The target is a hemerythrin-like domain-containing protein from Actinomycetes.

Target sequence: MCEYCGCRSIDLIGRFSEEHYSVVDRLGDFGRAVATGDLDKVGHSGTELANLLWPHTKAEEAGLFHEMRKDPDFAPTIDSLCDEHASLDEQLERIIDGDLAEYPAFERALRNHIDHEENGLFPAAAVGIDGPTWETINQLTHDFDHAEGIDHSHDGQHGEGLGERAHPTPHHP

Starting nanobody, numbered sequentially rather than by an antibody scheme: EVQLVESGGGVVQPGGSLRLSCVASRIIYKLLIMAWYRQTPGNQRDWLATIRSRGRTNYADSVKGRFTVSRDNAKNTVYLQMNSLRPEDTALYYCRDDGNDYWGQGTLVTVSS

Here is the predicted structure of the unmutated complex.
């Protein structure tokens, strides 16, 4: 169903897009904490953001990025996105450690990174990846989630779309 | 699930030194903010020191200059070096993940004269 009715509605892309909304919401909370100058508030809010961001970026790397890197047309883009992941992790840690003046650059970098994925990578993946490769990507992502103890029995952590499904299926409504 | 396990407690004479370790296991996420506390019987837990992921440290006045907190991020381990120990340092010592509000089980330090 999803592969036939709309490539953008591929369940894994939908999951990552929903996670982007959650990350952006938490980024706003983090910015408000930074504005107070209170390092305890920054630390707590920054930890909440990291708890969303790290599993998200590692899930992307485990499946989607891993398989797309095999294609020479995508490999440079994937390498750039992985570099962005590493840079974002380092910036976030520096801000949590007290380098609060870095927040505006971090916010721009995170928003630009999400834009690179939402408006560059995800459309290209939806058009360029065939069904068997999507099956491999989904299995790798599921294996990562399971190894990290991440439960996706209700795919879409905001309750959207999948209800009680444990993982996406490409021909299920 | 994070598990924090303290070790290195024991009996030491006044003026002595001990090094406590806190090993975190089953980490899904990075350890961003770690702290040491201690508790004597009948009292609240007292904050001693905090260390952030990039090494920024803060200390309670009662231990500043005698205790040093450090970390090895590759081993998910935080250390508390305790020097010039005094009988009033006798307590149960805890590490805490302050970012996620999770406590270890504690390790006992006895400074006996």
């Amino acid at each position: 169903m999803c592969e036939y009715c709309g490539c953008r509605s591929i369940d894994l892309i939908g999951r990552f897009s929903e996670e982007h909304y959650s990350v952006v919401d938490r980024l706003g909370d983090f910015g408000r904490a930074v504005a107070t100058g209170d390092l305890d508030k920054v630390g707590h809010s920054g930890t909440e953001l990291a708890n969303l961001l790290w599993p998200h970026t590692k899930a992307e790397e485990a499946g989607l990025f891993h398989e797309m890197r095999k294609d020479p047309d995508f490999a440079p883009t994937i390498d750039s996105l992985c570099d962005e992941h590493a840079s974002l992790d380092e910036q976030l840690e520096r801000i949590i450690d007290g380098d609060l003046a870095e927040y505006p650059a971090f916010e721009r970098a995170l928003r630009n990174h999400i834009d690179h994925e939402e408006n560059g990578l995800f459309p290209a993946a939806a058009v360029g990846i065939d069904g068997p490769t999507w099956e491999t990507i989904n299995q790798l992502t599921h294996d990562f989630d399971h190894a990290e103890g991440i439960d996706h029995s209700h795919d879409g952590q905001h309750g959207e779309g999948l209800g009680e499904r444990a993982h996406p299926t490409p021909h299920h409504p | 699930e994070v598990q924090l396990v303290e070790s290195g407690g024991g009996v030491v004479q006044p003026g002595g030194s001990l090094r406590l370790s806190c090993v975190a296991s089953r980490i899904i996420y990075k350890l961003l903010i770690m702290a040491w506390y201690r508790q004597t019987p009948g009292n609240q837990r007292d904050w001693l020191a905090t260390i952030r992921s990039r090494g920024r440290t803060n200390y309670a006045d009662s231990v500043k200059g005698r205790f040093t907190v450090s970390r090895d991020n590759a081993k998910n381990t935080v250390y508390l070096q305790m020097n010039s120990l005094r009988p009033e340092d006798t307590a149960l010592y805890y590490c805490r993940d302050d970012g996620n509000d999770y406590w270890g089980q504690g390790t006992l330090v006895t400074v006996s004269s």

All structures and outcomes below were computed, not measured, and real binding may differ from these predictions.

## Round 1: Tyr29

Changing the binder's CDR1 residue Tyr29 to Ile gave a large predicted loss relative to the starting design, the first incumbent. The tyrosine had rested against target Asn51, Trp54 and Pro55, whereas the variant could not be placed reliably. A shorter, branched side chain probably covered this patch less well than a flat ring.

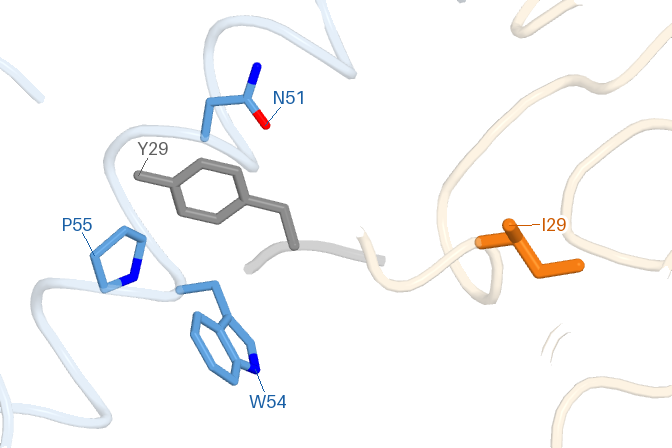
Tyr29 to Ile, overlaid on the earlier pose near target Asn51, Trp54 and Pro55, with the old side chain gray, the new one orange and target residues blue. These views use one predicted model apiece and draw its polar contacts as dashes; the text counts only contacts that most of the models share.

## Round 2: Arg52

Arg52 to Ser, in CDR2, produced a predicted loss. The arginine had formed a salt bridge with target Asp40 and lain against Asp97. Serine hydrogen-bonded to Asp97 in a shifted pose, and binder Arg54 gained a salt bridge to the same residue. These contacts apparently did not make up for the missing long, positive side chain.

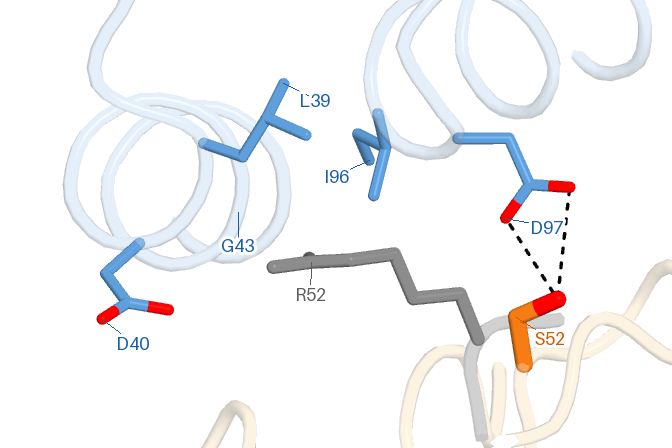
Arg52 to Ser, with target Leu39, Asp40, Gly43, Ile96 and Asp97.

## Round 3: Gly99

A large predicted loss followed the CDR3 change Gly99 to Phe. The glycine had only grazed target His44 and Thr47, and with phenylalanine no dependable pose emerged. The ring may have lacked room against the target helix, or the loop may have needed glycine's flexibility.

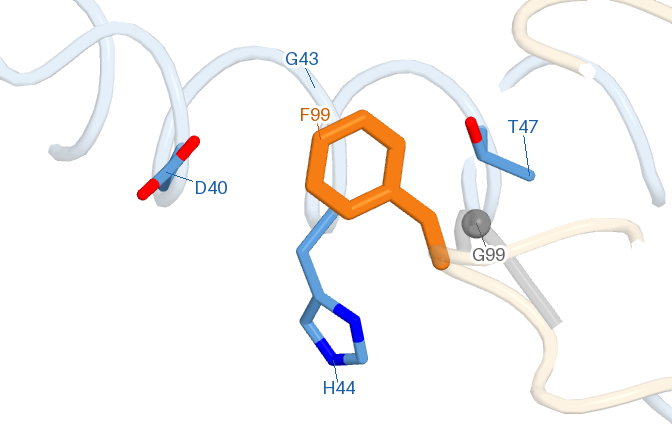
Gly99 to Phe, with target Asp40, Gly43, His44 and Thr47.

## Round 4: Arg54

Arg54 to Ser, in CDR2, resulted in a predicted loss. The arginine had lain across target Glu93, Arg94 and Asp97, with a backbone hydrogen bond to Asp97. Serine retained only a hydrogen bond to Asp97, and the binder moved, losing Leu32's contact with target Thr47 and Arg52's salt bridge to target Asp40. Arginine's broad coverage seemed to outweigh any repulsion from target Arg94.

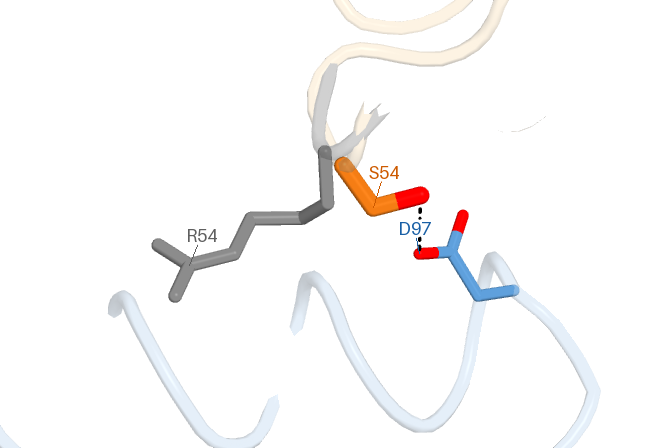
Arg54 to Ser near target Asp97, with the old binder overlaid on the new pose.

## Round 5: Arg52

Changing Arg52 to Phe led to a predicted loss. The ring still lay against target Asp97 but could not form the salt bridge to Asp40. The pose shifted, and binder Asp98 gained a backbone hydrogen bond to target His44. Bulk alone appeared a poor substitute for arginine beside two acidic residues.

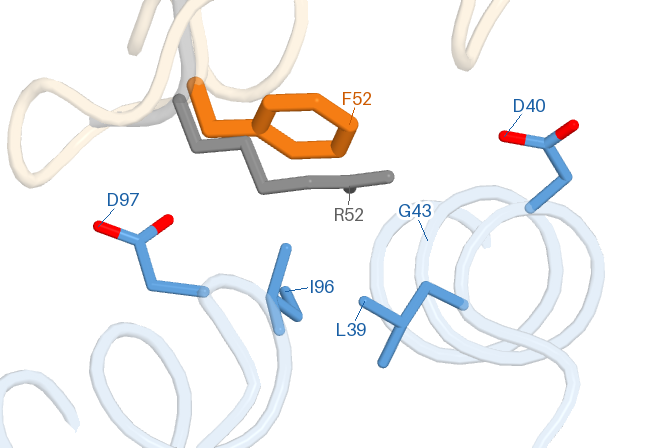
Arg52 to Phe, with target Leu39, Asp40, Gly43, Ile96 and Asp97.

## Round 6: Ile33

Ile33 to Val, in CDR1, brought a predicted gain and was carried forward. Isoleucine had packed against target Gly43 and Ile96, which valine, one carbon smaller, only brushed. Binder Asp98 gained a backbone hydrogen bond to target His44, but that bond had also accompanied the loss in round 5. The smaller residue may have eased a tight fit, although the contacts did not establish this.

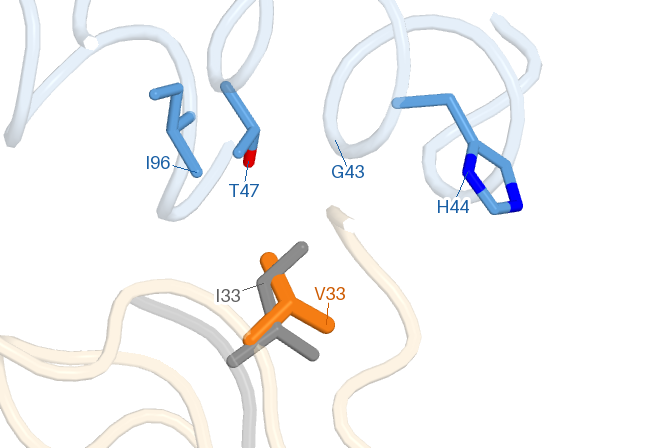
Ile33 to Val, with target Gly43, His44, Thr47 and Ile96.

## Round 7: Tyr29

Tyr29 to Ile, now made in the Val33 incumbent, again gave a large predicted loss. Here the tyrosine had packed against only target Pro55, yet its replacement still left no reliable pose. So small a contact hardly explained the result, and the ring may also have supported the shape of CDR1.

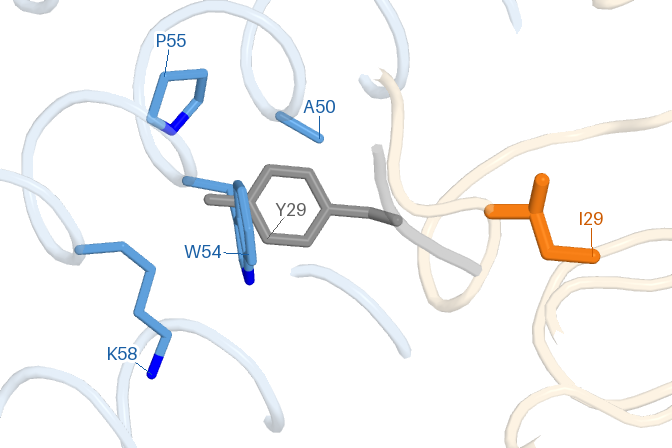
Tyr29 to Ile, with target Ala50, Trp54, Pro55 and Lys58.

## Round 8: Arg96

For Arg96 to Pro, at the base of CDR3, the outcome was a predicted loss. Neither residue touched the target consistently, but the pose changed. Binder Ser53 gained a hydrogen bond to target Asp97, binder Arg56 met target Leu39, and binder Arg54 moved away from the like-charged target Arg94. The bond from binder Asp98 to target His44 disappeared. Proline, which restricts the backbone, probably acted indirectly by altering the loop.

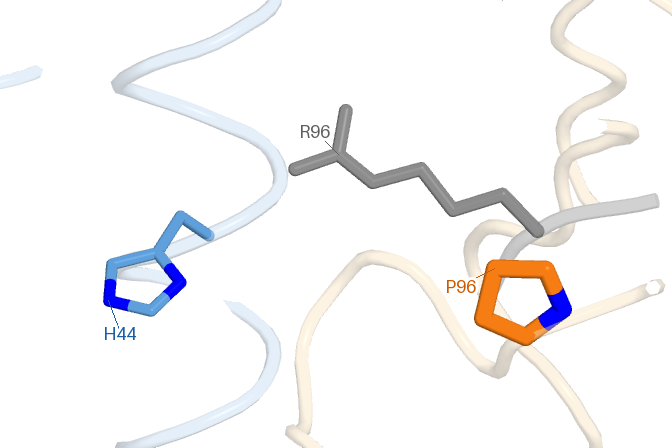
Arg96 to Pro, with target His44.

## Round 9: Arg52

Arg52 to Asn caused a large predicted loss. In this incumbent, the arginine hydrogen-bonded to the backbone of target Leu39 and Ile96, packed against Leu39 and Asp97, and paired with Asp40. The variant had no well-defined placement. Asparagine can donate hydrogen bonds, but it is neutral and was probably too short to span these partners.

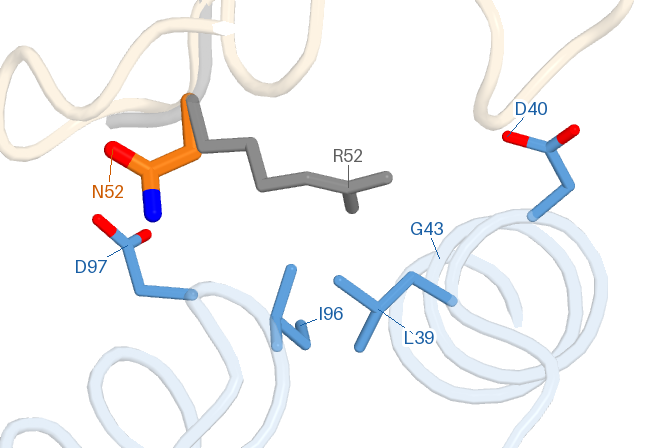
Arg52 to Asn, overlaid on the earlier pose near target Leu39, Asp40, Gly43, Ile96 and Asp97.

## Round 10: Leu32

The CDR1 change Leu32 to Tyr yielded a predicted gain and joined Val33 in the incumbent. Leucine had contacted target Thr47 and Trp54. Tyrosine instead packed against Ala50, Glu93 and Ile96 and hydrogen-bonded to Trp54, so its ring plausibly filled the space between two target helices better. Binder Lys30 gained a salt bridge to target Asp89, while the contacts of binder Tyr29 with target Pro55 and binder Asp98 with target His44 were lost.

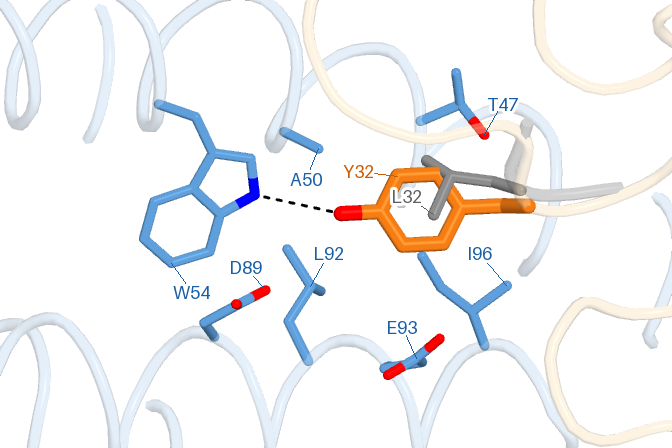
Leu32 to Tyr, with target Thr47, Ala50, Trp54, Asp89, Leu92, Glu93 and Ile96.

## Round 11: Arg52

Changing Arg52 to Asp gave a large predicted loss. Arginine's contacts with target Leu39, Asp40, Ile96 and Asp97 gave way to an uncertain pose. Aspartate lacks arginine's length and hydrogen-bond donors, and its negative charge was probably also repelled by target Asp40 and Asp97.

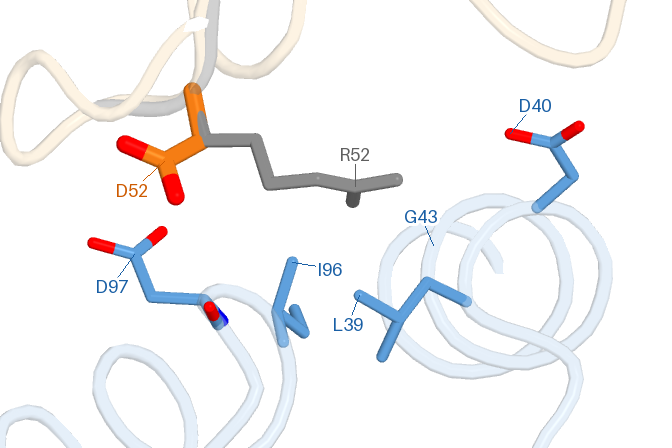
Arg52 to Asp, overlaid on the earlier pose near target Leu39, Asp40, Gly43, Ile96 and Asp97.

## Round 12: Arg52

Arg52 to Asn, repeated in the Tyr32 incumbent, was once more a large predicted loss. Without arginine's salt bridge, packing and hydrogen bonds to the target backbone, the binder could not be positioned with confidence. Tyr32 evidently did not compensate.

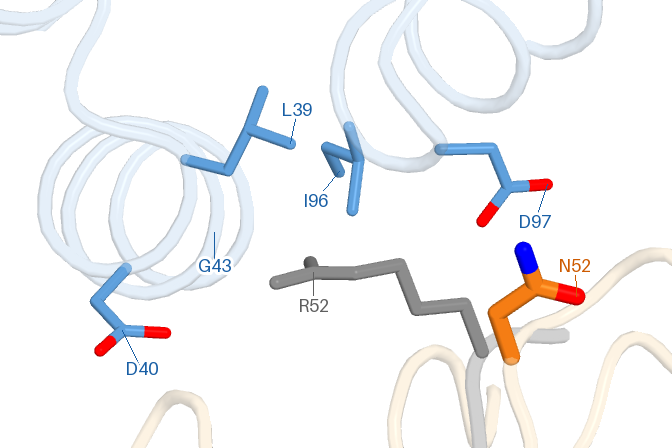
Arg52 to Asn, with target Leu39, Asp40, Gly43, Ile96 and Asp97.

## Round 13: Tyr32

Tyr32 to Phe left the prediction essentially unchanged, and tyrosine was retained. Phenylalanine kept the packing against target Ala50, Glu93 and Ile96 and added Thr47. The hydrogen bond to target Trp54 was lost, as was binder Lys30's salt bridge to target Asp89. This suggested that the benefit in round 10 came mainly from the ring rather than the hydroxyl.

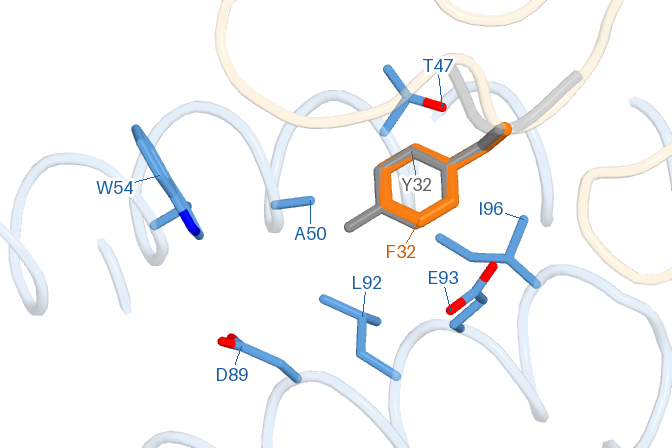
Tyr32 to Phe, with target Thr47, Ala50, Trp54, Asp89, Leu92, Glu93 and Ile96.

## Round 14: Tyr32

With Tyr32 to His, the result was a large predicted loss. Histidine packed against target Thr47, Ala50 and Ile96 and hydrogen-bonded to Glu93 instead of Trp54. The pose shifted, bringing binder Ile28 against target Phe144. These contacts alone did not explain the size of the loss, but the smaller, more polar ring may have suited this partly hydrophobic site less than tyrosine or phenylalanine.

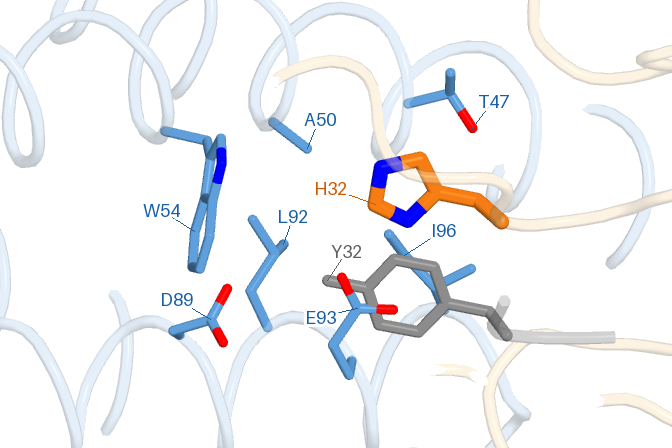
Tyr32 to His, with target Thr47, Ala50, Trp54, Asp89, Leu92, Glu93 and Ile96.

## Round 15: Arg56

Arg56 to Lys, in CDR2, made no appreciable predicted difference and was not adopted. Arginine had hydrogen-bonded to the backbone of target Asp97, a residue that lysine scarcely reached. As the pose moved, binder Arg52 lost its bond to the target Leu39 backbone and its salt bridge to Asp40. These individual bonds appeared dispensable, at least with the positive charge preserved.

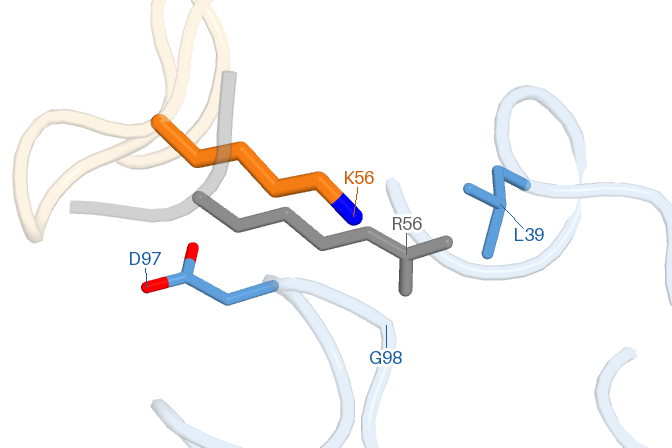
Arg56 to Lys, with target Leu39, Asp97 and Gly98.

## Round 16: Gly55

A predicted gain came from Gly55 to Ser, in CDR2, and the change was kept. Glycine had made only marginal contact with target Asp97, whereas serine hydrogen-bonded to it through its own backbone, perhaps because the loop was steadier. Binder Arg26 gained a bond to the backbone of target Glu148, and binder Ile28 packed against target Lys58 and Phe144. Binder Arg52 lost its salt bridge to target Asp40, and binder Ser53 lost a hydrogen bond to target Glu93. The gain may therefore have reflected adjustment across the interface.

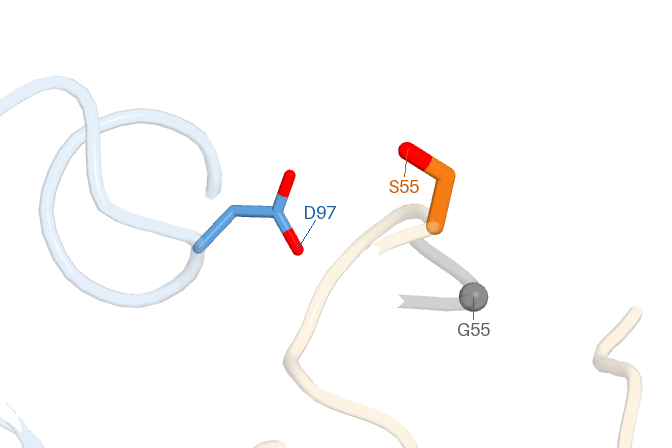
Gly55 to Ser, with target Asp97.

## The final design

The best design combined Leu32 to Tyr, Ile33 to Val and Gly55 to Ser. It showed a large predicted gain over the start, and its interface was modelled with confidence.

Final sequence: EVQLVESGGGVVQPGGSLRLSCVASRIIYKLYVMAWYRQTPGNQRDWLATIRSRSRTNYADSVKGRFTVSRDNAKNTVYLQMNSLRPEDTALYYCRDDGNDYWGQGTLVTVSS

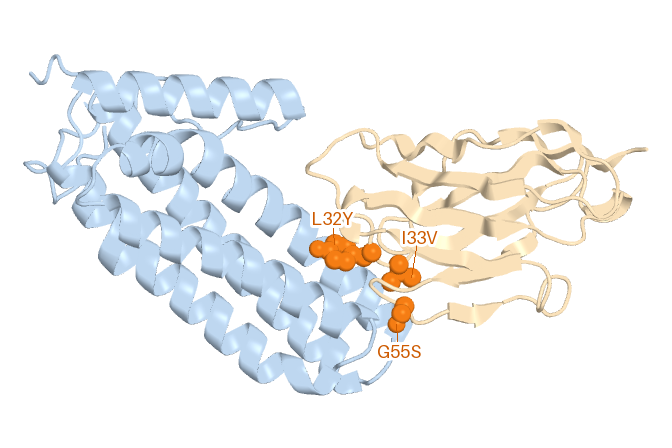
The final complex, with the target pale blue, the binder pale orange and the side chains that differ from the start as orange spheres.

## What the predictions favored

The predictions favored long, positive side chains and hydrogen-bond donors facing the target's acidic surface. Binder residues 52 to 56 all contacted target Asp97. Arg52 outperformed every replacement, probably through its reach to the backbone of target Leu39 and Ile96 as well as its charge, since the Asp40 salt bridge was absent from the final design. Arg54, which finally paired with target Glu93, was preferred to serine. Position 55 favored serine over glycine, and position 56 accepted arginine or lysine.

In CDR1, the predictions favored tyrosine or phenylalanine at position 32, against target Ala50, Glu93 and Ile96, and valine over isoleucine beside it. Several untested binder residues also contributed contacts: Lys30 paired with target Asp89 and Glu93, Ile28 lay against a patch including target Pro55, Phe144 and Ile150, and Asn100 hydrogen-bonded to target Asn51.

The predictions most strongly disfavored asparagine or aspartate at binder position 52, histidine at 32, isoleucine at 29 and phenylalanine at 99. Serine or phenylalanine at 52 and proline at 96 were also unfavorable. The results at binder positions 29, 96 and 99 argued for caution even when changing residues with little direct contact.